# Fitting a helical minibinder to the strands of uS17

How does a small helical protein grip a β-sheet on which hydrophobic side chains sit among charged ones? That is the problem posed by this site on bacterial uS17, a protein of the small ribosomal subunit. Burying a nonpolar group is generally favorable, but a charge or backbone amide that loses its water needs a new partner.

We follow a ranked series of mutants of a 73-residue minibinder, each made from the current lead and compared with it. All structures and binding effects here are computed predictions, not measurements.

Target sequence: MAEEKQEIDPSHGPVEPSQGGQTGSGDSPRHHQEKVGIVTSAKMQKTIVVEVFRRVQHPVYKRIVTKRSKFMVHDEHKKAHEGDMVRIVESRPLSKNKRWTLKEVLREATTGV

Starting binder sequence: GPPPEVLADAVMRGIIRAEEEGDMDVAIRIVRAYPASMLRYSFRRMRRREVAAGLMDPAEALEAEEDIEEANQ

Computed backbone of the complex, before any changes:
């Protein structure tokens, strides 16, 4: 006795294109936030501490106050030294405390220019 | 020209504002327009003002006092 001869579904399903026809649009700036700051410590292996100042608005008075933040930043090749001005970029969370990567040294502290 | 402290305040205000706006090109342009010593002075000056205003954590205040003492040598 043959079974499974009742259901013959031809593959008349809709054509599924293997790739979308949409080109990539510009990425949101929020995905890769960048900051400018000064290196305050470069004593760790492949990690620097970068100080950034931000303005925050007081929620009640709408008064602007300055807030200092310190970020732990990955420096794979030890490019940055204490006192350097650096550009950092937000990266994938590699650990709870390290979410930033050194993108560029903008000004070296020892440069006379 | 303006006194160094006036220029330093304007530099820091410009960098902070550019970052608030998300205009990294503007922030980088400001950093590249001034000497490295001026930029370091500007950051040090801002840190001193934050310490004086009591807007800084105690551990950071100790670091800032050490920096000031070294600069006075």

## 1. L39Y

Leu39, on the binder's third helix, rests against Met85 and Arg107 of the target. With tyrosine in its place, the mutant ranks about level with the start. The ring keeps Met85 but not Arg107, the binder shifts, and its Met12 leaves target Phe53. The extra bulk seems to buy nothing, so leucine stays.

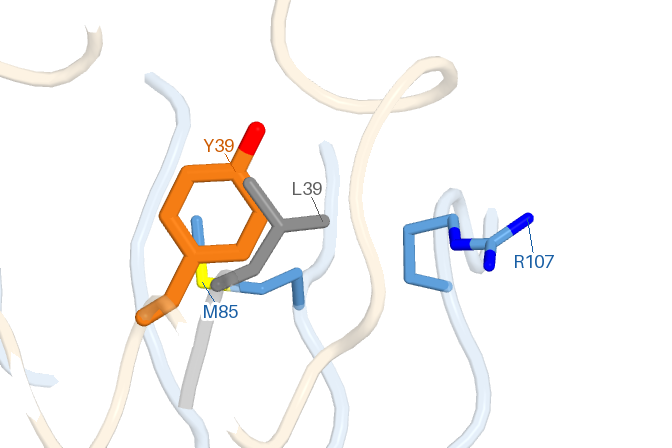
L39Y beside target Met85 and Arg107, with the old side chain gray, the new one orange and target residues blue. Here and below, any dashes link polar atoms that lie close in one sampled model; the text counts only contacts that most of the models share.

## 2. A36I and E50D

Both swaps fall on helix 3, where Ala36 grazes target Arg107 and Glu108, and Glu50 lies against target Thr66. The prediction hardly moves, and neither is kept. Ile36 fits against the target's Met85 and Arg107, while Asp50 hydrogen-bonds to its Arg68 backbone. Binder Leu39 loses target Arg107, however, so contacts may simply be redistributed.

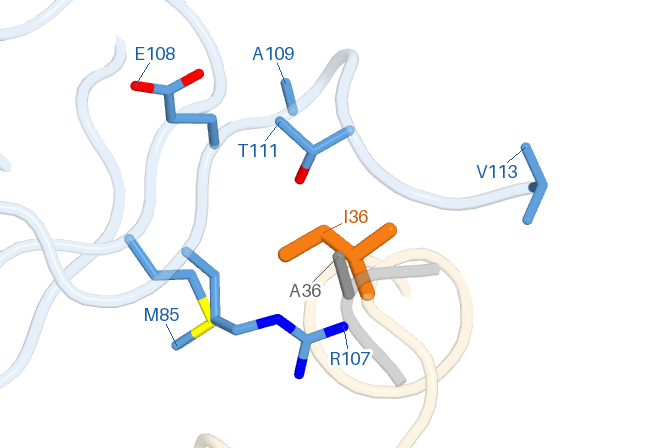
A36I with nearby target residues, including Met85, Arg107, Glu108 and Ala109.

## 3. R32Q

Arg32 on binder helix 2 forms a salt bridge with target Glu104, and glutamine removes its charge. This mutant is predicted to bind about as well as the start, which remains the lead. Gln32 only brushes target Leu106 and Arg107. The bridge may be worth little, as is common when water competes for both charges.

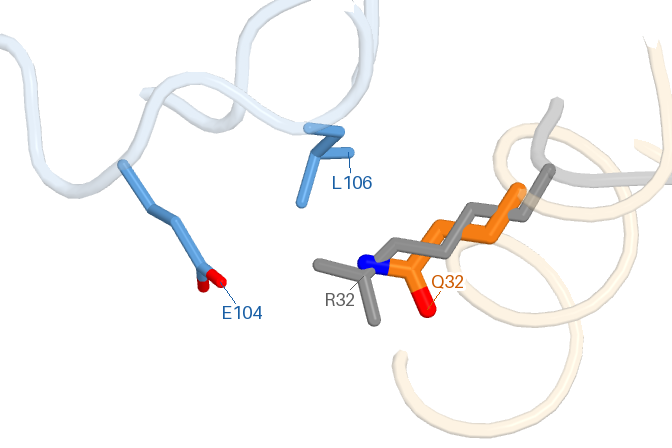
R32Q near Glu104 and Leu106 of the target.

## 4. I16E

Ile16 on binder helix 1 nestles against target Phe53, Arg54 and Arg55. When it becomes glutamate, the modelled interface deteriorates, and the swap is dropped. In a shifted pose, Glu16 makes a salt bridge with Arg55 and a hydrogen bond to its backbone, but gives up Phe53 and Arg54. The new polar bonds apparently cannot repay the lost packing.

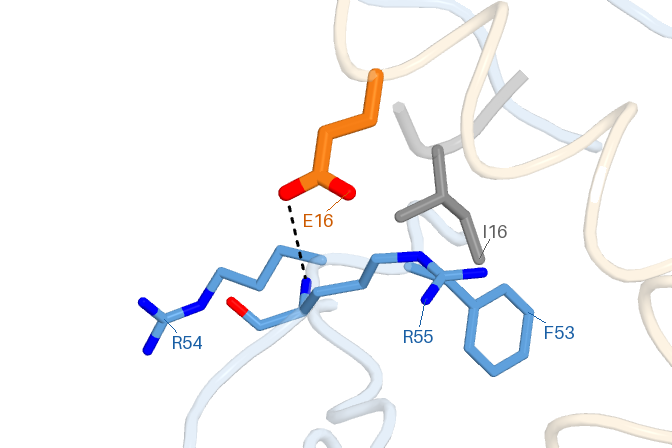
I16E alongside target Phe53, Arg54 and Arg55.

## 5. R40Q

Glutamine replaces Arg40, a helix 3 residue that leans on target Ile38. The ranking is essentially unchanged, so the current lead stands. Gln40 still touches Ile38 and adds a hydrogen bond to the target backbone at Gly83. Its methylene groups can probably do the same packing job as arginine's.

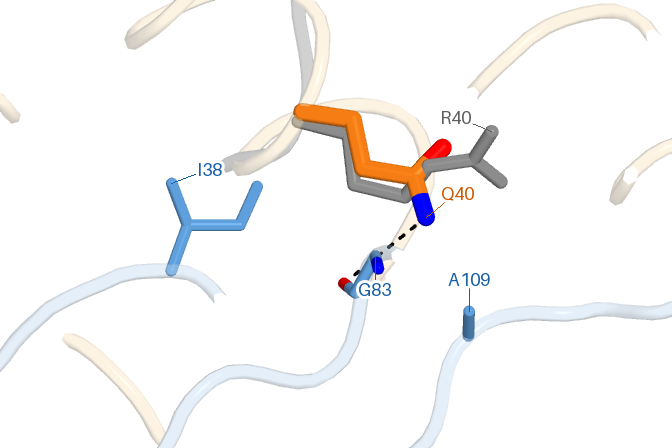
R40Q among target Ile38, Gly83 and Ala109.

## 6. R32T

This mutant exchanges binder Arg32, the partner of target Glu104, for a short threonine. It comes out neither ahead nor behind and is set aside. Thr32 makes only faint contact with target Leu106 and Arg107, while a change of pose pairs binder Glu50 with target Arg68. As with glutamine, the Glu104 bridge looks dispensable.

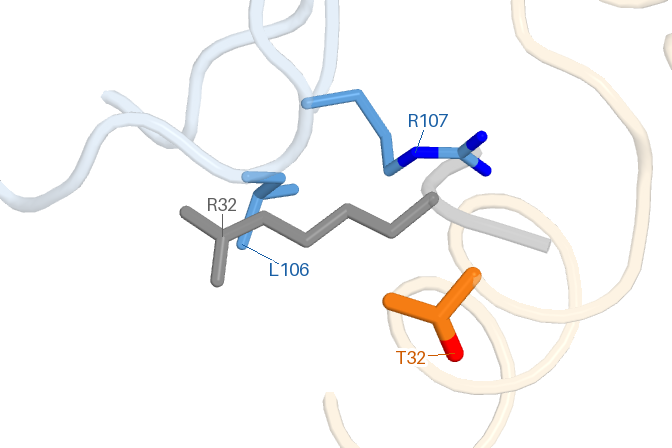
R32T near target Leu106 and Arg107, with the old binder laid onto the new pose.

## 7. F43Y and M56E

Phe43 on helix 3 covers target Gly37, Ile38, Phe53 and Met85, whereas Met56, in a binder loop, scarcely reaches target Arg68. Swapping them for tyrosine and glutamate leaves predicted binding much the same, and neither swap is adopted. Tyr43 keeps Ile38 and Phe53, trading its other contacts for a hydrogen bond to target Glu51, perhaps an even exchange. Glu56 finds no lasting partner.

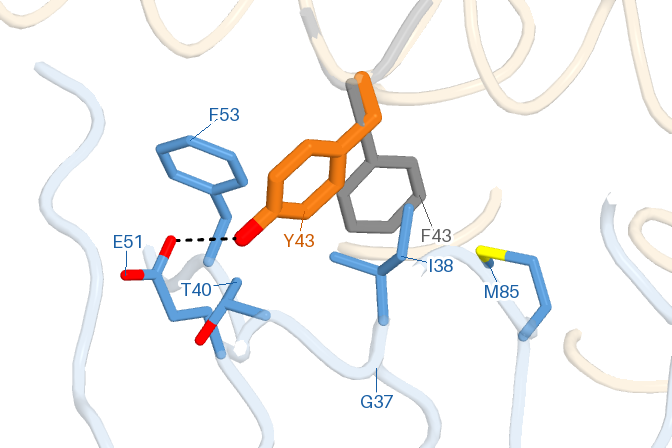
F43Y with target residues including Ile38, Glu51, Phe53 and Met85.

## 8. F43H

Binder Phe43, on the patch around target Ile38 and Phe53, now becomes the smaller, more polar histidine. The mutant ranks alongside the current lead without replacing it. Like tyrosine, His43 holds Ile38 and Phe53 and hydrogen-bonds to target Glu51. A flat ring, common to all three residues, may be enough here.

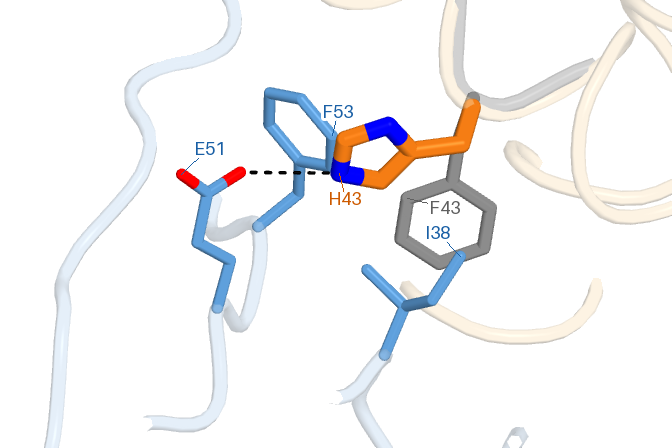
F43H by target Ile38, Glu51 and Phe53, with the old binder superimposed on the new pose.

## 9. R40A and R47V

Two helix 3 arginines become small and nonpolar. Arg40 touches target Ile38, and Arg47 lies along target Arg68 despite their like charges. The pair comes out behind in the prediction and is discarded.

Ala40 has no steady contact, and Val47 just grazes target Phe53. As the binder moves, its Met12, Leu39 and Phe43 lose target Phe53, Met85 and Gly37, respectively. Lost packing plausibly outweighs any relief of repulsion, though neither swap can be blamed alone.

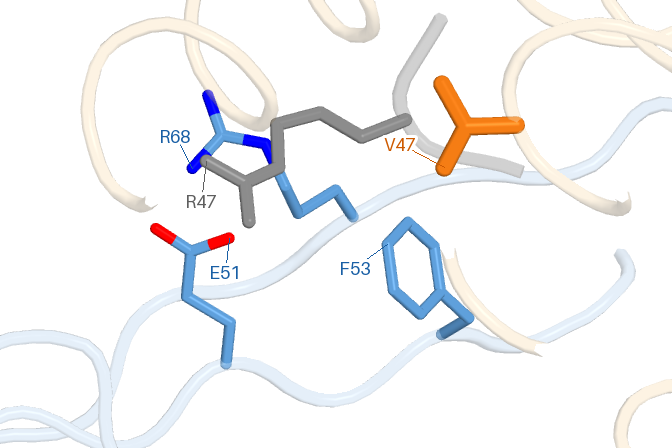
R47V with target Glu51, Phe53 and Arg68.

## 10. V31F

Val31 on helix 2 sits against target Met85 and Leu106. With phenylalanine there, the binder is predicted to bind worse, so valine stays. The ring keeps those partners and also reaches target Val36 and Gly37. Yet the pose changes, separating binder Leu39 from target Arg107 and binder Phe43 from target Met85. A large side chain can apparently gain contacts at its neighbors' expense.

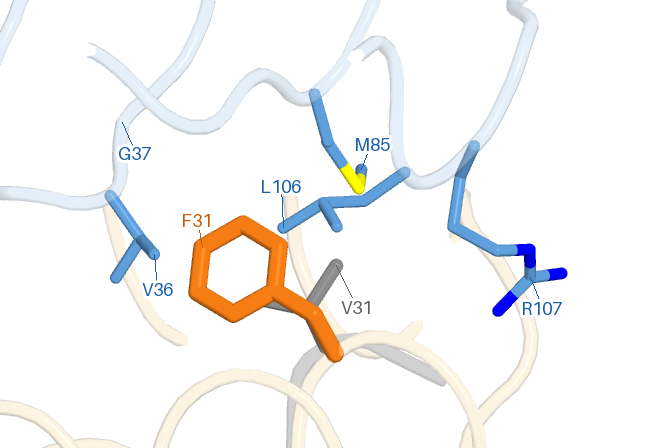
V31F amid target Val36, Gly37, Met85, Leu106 and Arg107.

## 11. R13L

Arg13 on binder helix 1 has no consistent contact with the target. Changing it to leucine makes no appreciable difference to the ranking, and the lead is unchanged. Leu13 only skims target Arg55, so the position is probably too peripheral to matter much.

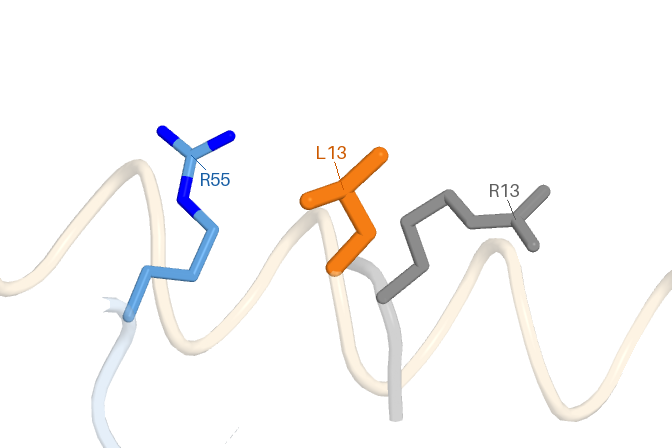
R13L and target Arg55.

## 12. E19N

Glu19 on helix 1 lies against target Lys35 and Val36 and hydrogen-bonds to the Val36 backbone. Its replacement, asparagine, is shorter and neutral. The modelled interface improves, and this mutant becomes the current lead.

Asn19 keeps the Lys35 contact and the backbone bond. Nearby, binder Glu20 gains a hydrogen bond to the backbone of target Arg55, and binder Ala27 meets target Val36. An amide can both donate and accept hydrogen bonds and is cheaper to desolvate than a carboxylate, which may suit it to this strand.

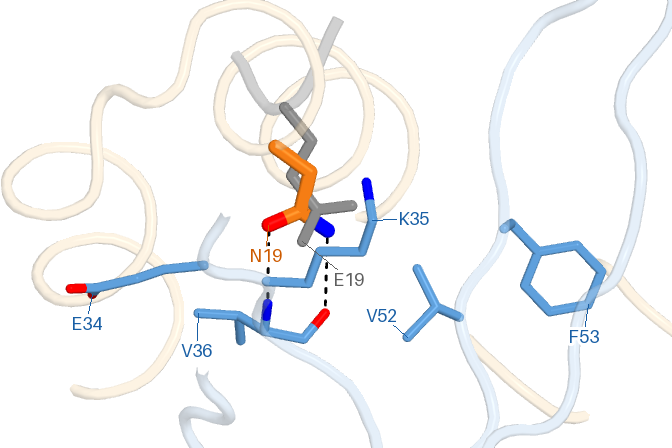
E19N with target Glu34, Lys35, Val36, Val52 and Phe53.

## 13. M56L and D67E

In the current lead, loop residue Met56 and helix 4 residue Asp67 only brush the target, at Lys67 and Lys70 respectively. Conservative swaps to leucine and glutamate leave the ranking about where it was and are not carried forward. The pose shifts, but neither new side chain holds on to the target, which may explain the indifference.

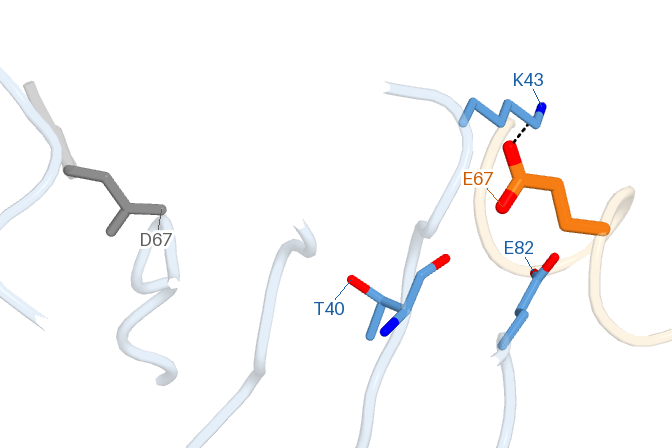
D67E with target Thr40, Lys43 and Glu82, the old binder overlaid on the new pose.

## 14. D67A

Binder Asp67, in marginal contact with target Lys70, is trimmed to alanine. The mutant ranks higher and takes over as the current lead, carrying E19N and D67A.

Ala67 has no steady target contact, so direct packing cannot explain the result. The binder repositions and its Glu50 forms a salt bridge with target Arg68, although that bridge also appears with R32T without a net gain. Alanine favors helices and removes a charge that glutamate retains, so the benefit could be indirect.

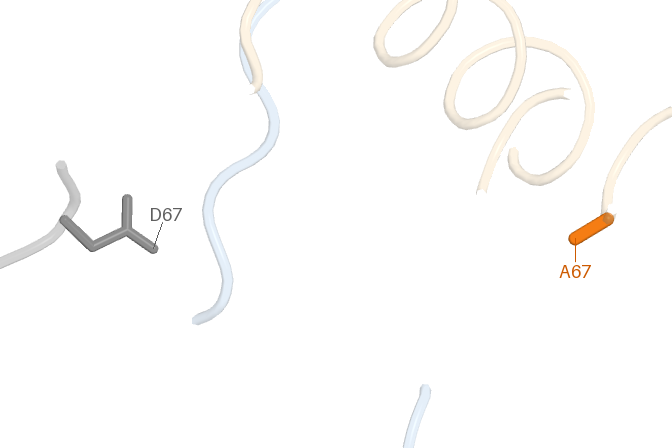
D67A with the old binder laid onto the new pose and no target residue close enough to draw.

## 15. I16Y

Tyrosine puts a large ring in place of binder Ile16, which contacts target Phe53, Arg54 and Arg55. This mutant is predicted to bind far worse and is dropped. The pose moves, and Tyr16 retains only Arg55. As with glutamate, Phe53 and Arg54 are lost, suggesting that a longer side chain fits poorly against this stretch of strand.

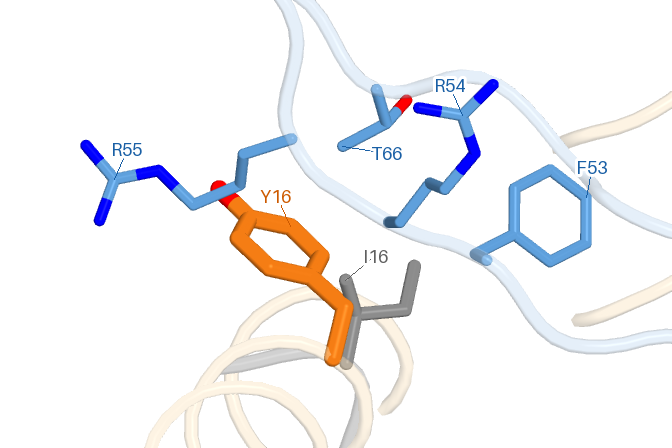
I16Y near target Phe53, Arg54, Arg55 and Thr66, with the old binder overlaid on the new pose.

## 16. I16T and E20D

Two helix 1 residues shrink together: Ile16, which spans target Phe53 to Arg55, and Glu20, which hydrogen-bonds to the Arg55 backbone. The mutant comes out ahead in the prediction, and both swaps join the current lead.

Thr16, β-branched like isoleucine, preserves the packing, and Asp20 preserves the hydrogen bond. In the adjusted pose, binder Pro58 meets target Tyr61 and binder Leu62 meets target Arg63. Shorter side chains may let the binder settle so that helix 4 engages more fully, but the credit cannot be divided between them.

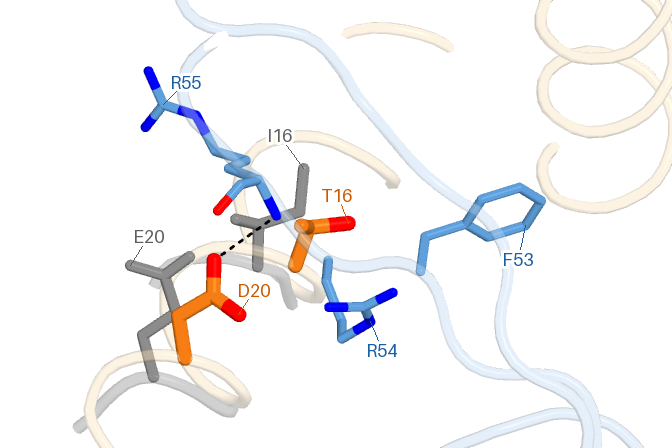
I16T and E20D by target Phe53, Arg54 and Arg55, with the old binder superimposed on the new pose.

## 17. I28W

Ile28 on helix 2 is tucked against target Arg87 and Leu106. With tryptophan there, the modelled interface deteriorates sharply, so isoleucine is retained. Trp28 touches only Leu106, and binder Glu66 loses its salt bridge with target Arg63. The indole is probably too bulky to lie where isoleucine does, though these contact changes only partly explain so large a drop.

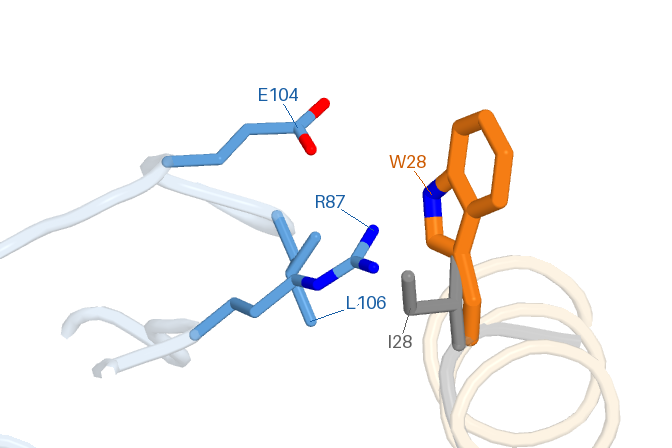
I28W beside target Arg87, Glu104 and Leu106.

## 18. T16F and M46Y

Aromatic rings replace binder Thr16, which lies along target Phe53 to Arg55, and Met46 of helix 3, which touches target Phe53 and Thr66. The mutant ranks far lower, and the current lead stands.

Both rings keep the old partners, and Phe16 even adds Thr66. The pose shifts, however, and packing is lost between binder Asn19 and target Val36, and between binder Glu50 and target Arg68. Crowding around Phe53 is a reasonable inference, in keeping with I16Y, but M46Y may share the blame.

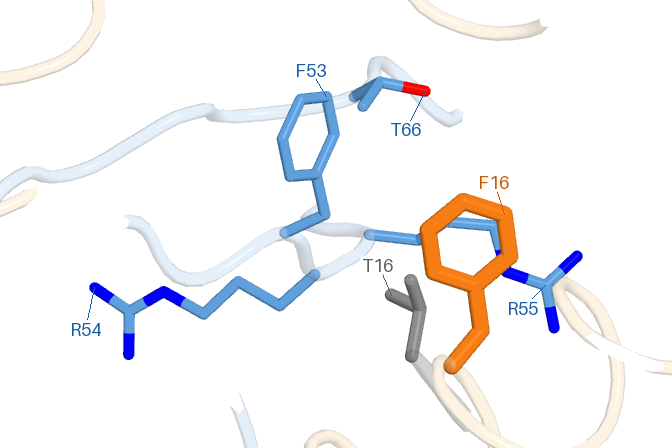
T16F with target Phe53, Arg54, Arg55 and Thr66.

## What this target asks of a binder

The best design overall is mutant 16, which carries I16T, E19N, E20D and D67A. It ranks far higher than the start, and its interface is predicted with confidence.

Final binder sequence: GPPPEVLADAVMRGITRANDEGDMDVAIRIVRAYPASMLRYSFRRMRRREVAAGLMDPAEALEAEEAIEEANQ

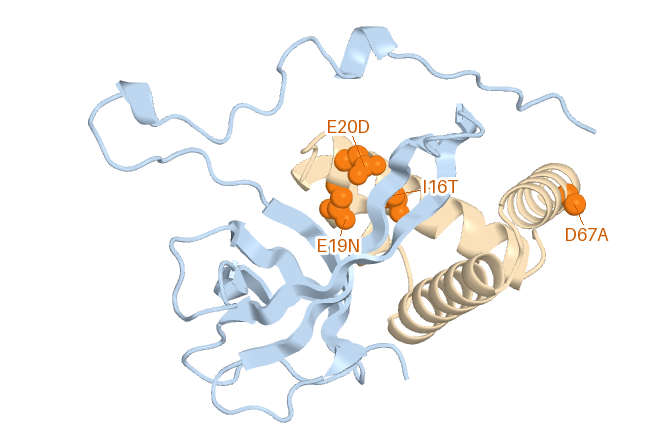
The final complex, with the target pale blue, the binder pale orange and side chains that differ from the start as orange spheres.

On helix 1, the predictions favor compact side chains. Binder position 16 suits a β-branched residue against target Phe53 to Arg55. Asparagine is preferred to glutamate at 19, where it bonds to the backbone of target Val36, and Asp20, tested only together with Thr16, bonds to that of target Arg55.

On helix 2, modest aliphatic residues are favored, with Ile28 and Val31 covering target Met85, Arg87 and Leu106. Helix 3 supplies a ring at 43 over target Ile38 and Phe53, where phenylalanine, tyrosine and histidine fare alike, with Leu39 and Met46 packing on either side. Helix 4 extends the modelled interface to target Tyr61 and Arg63 through Pro58, Leu62 and Glu66, and does better with alanine than aspartate at 67, even without direct contact.

The predictions argue against large aromatics at binder positions 16, 28 and 31, glutamate at 16, and shortening Arg40 and Arg47 together. They give little reason to protect the salt bridge to target Glu104 or to trade packing for a new charge pair. They favor a close fit over the hydrophobic patches, with short polar side chains meeting the target's backbone.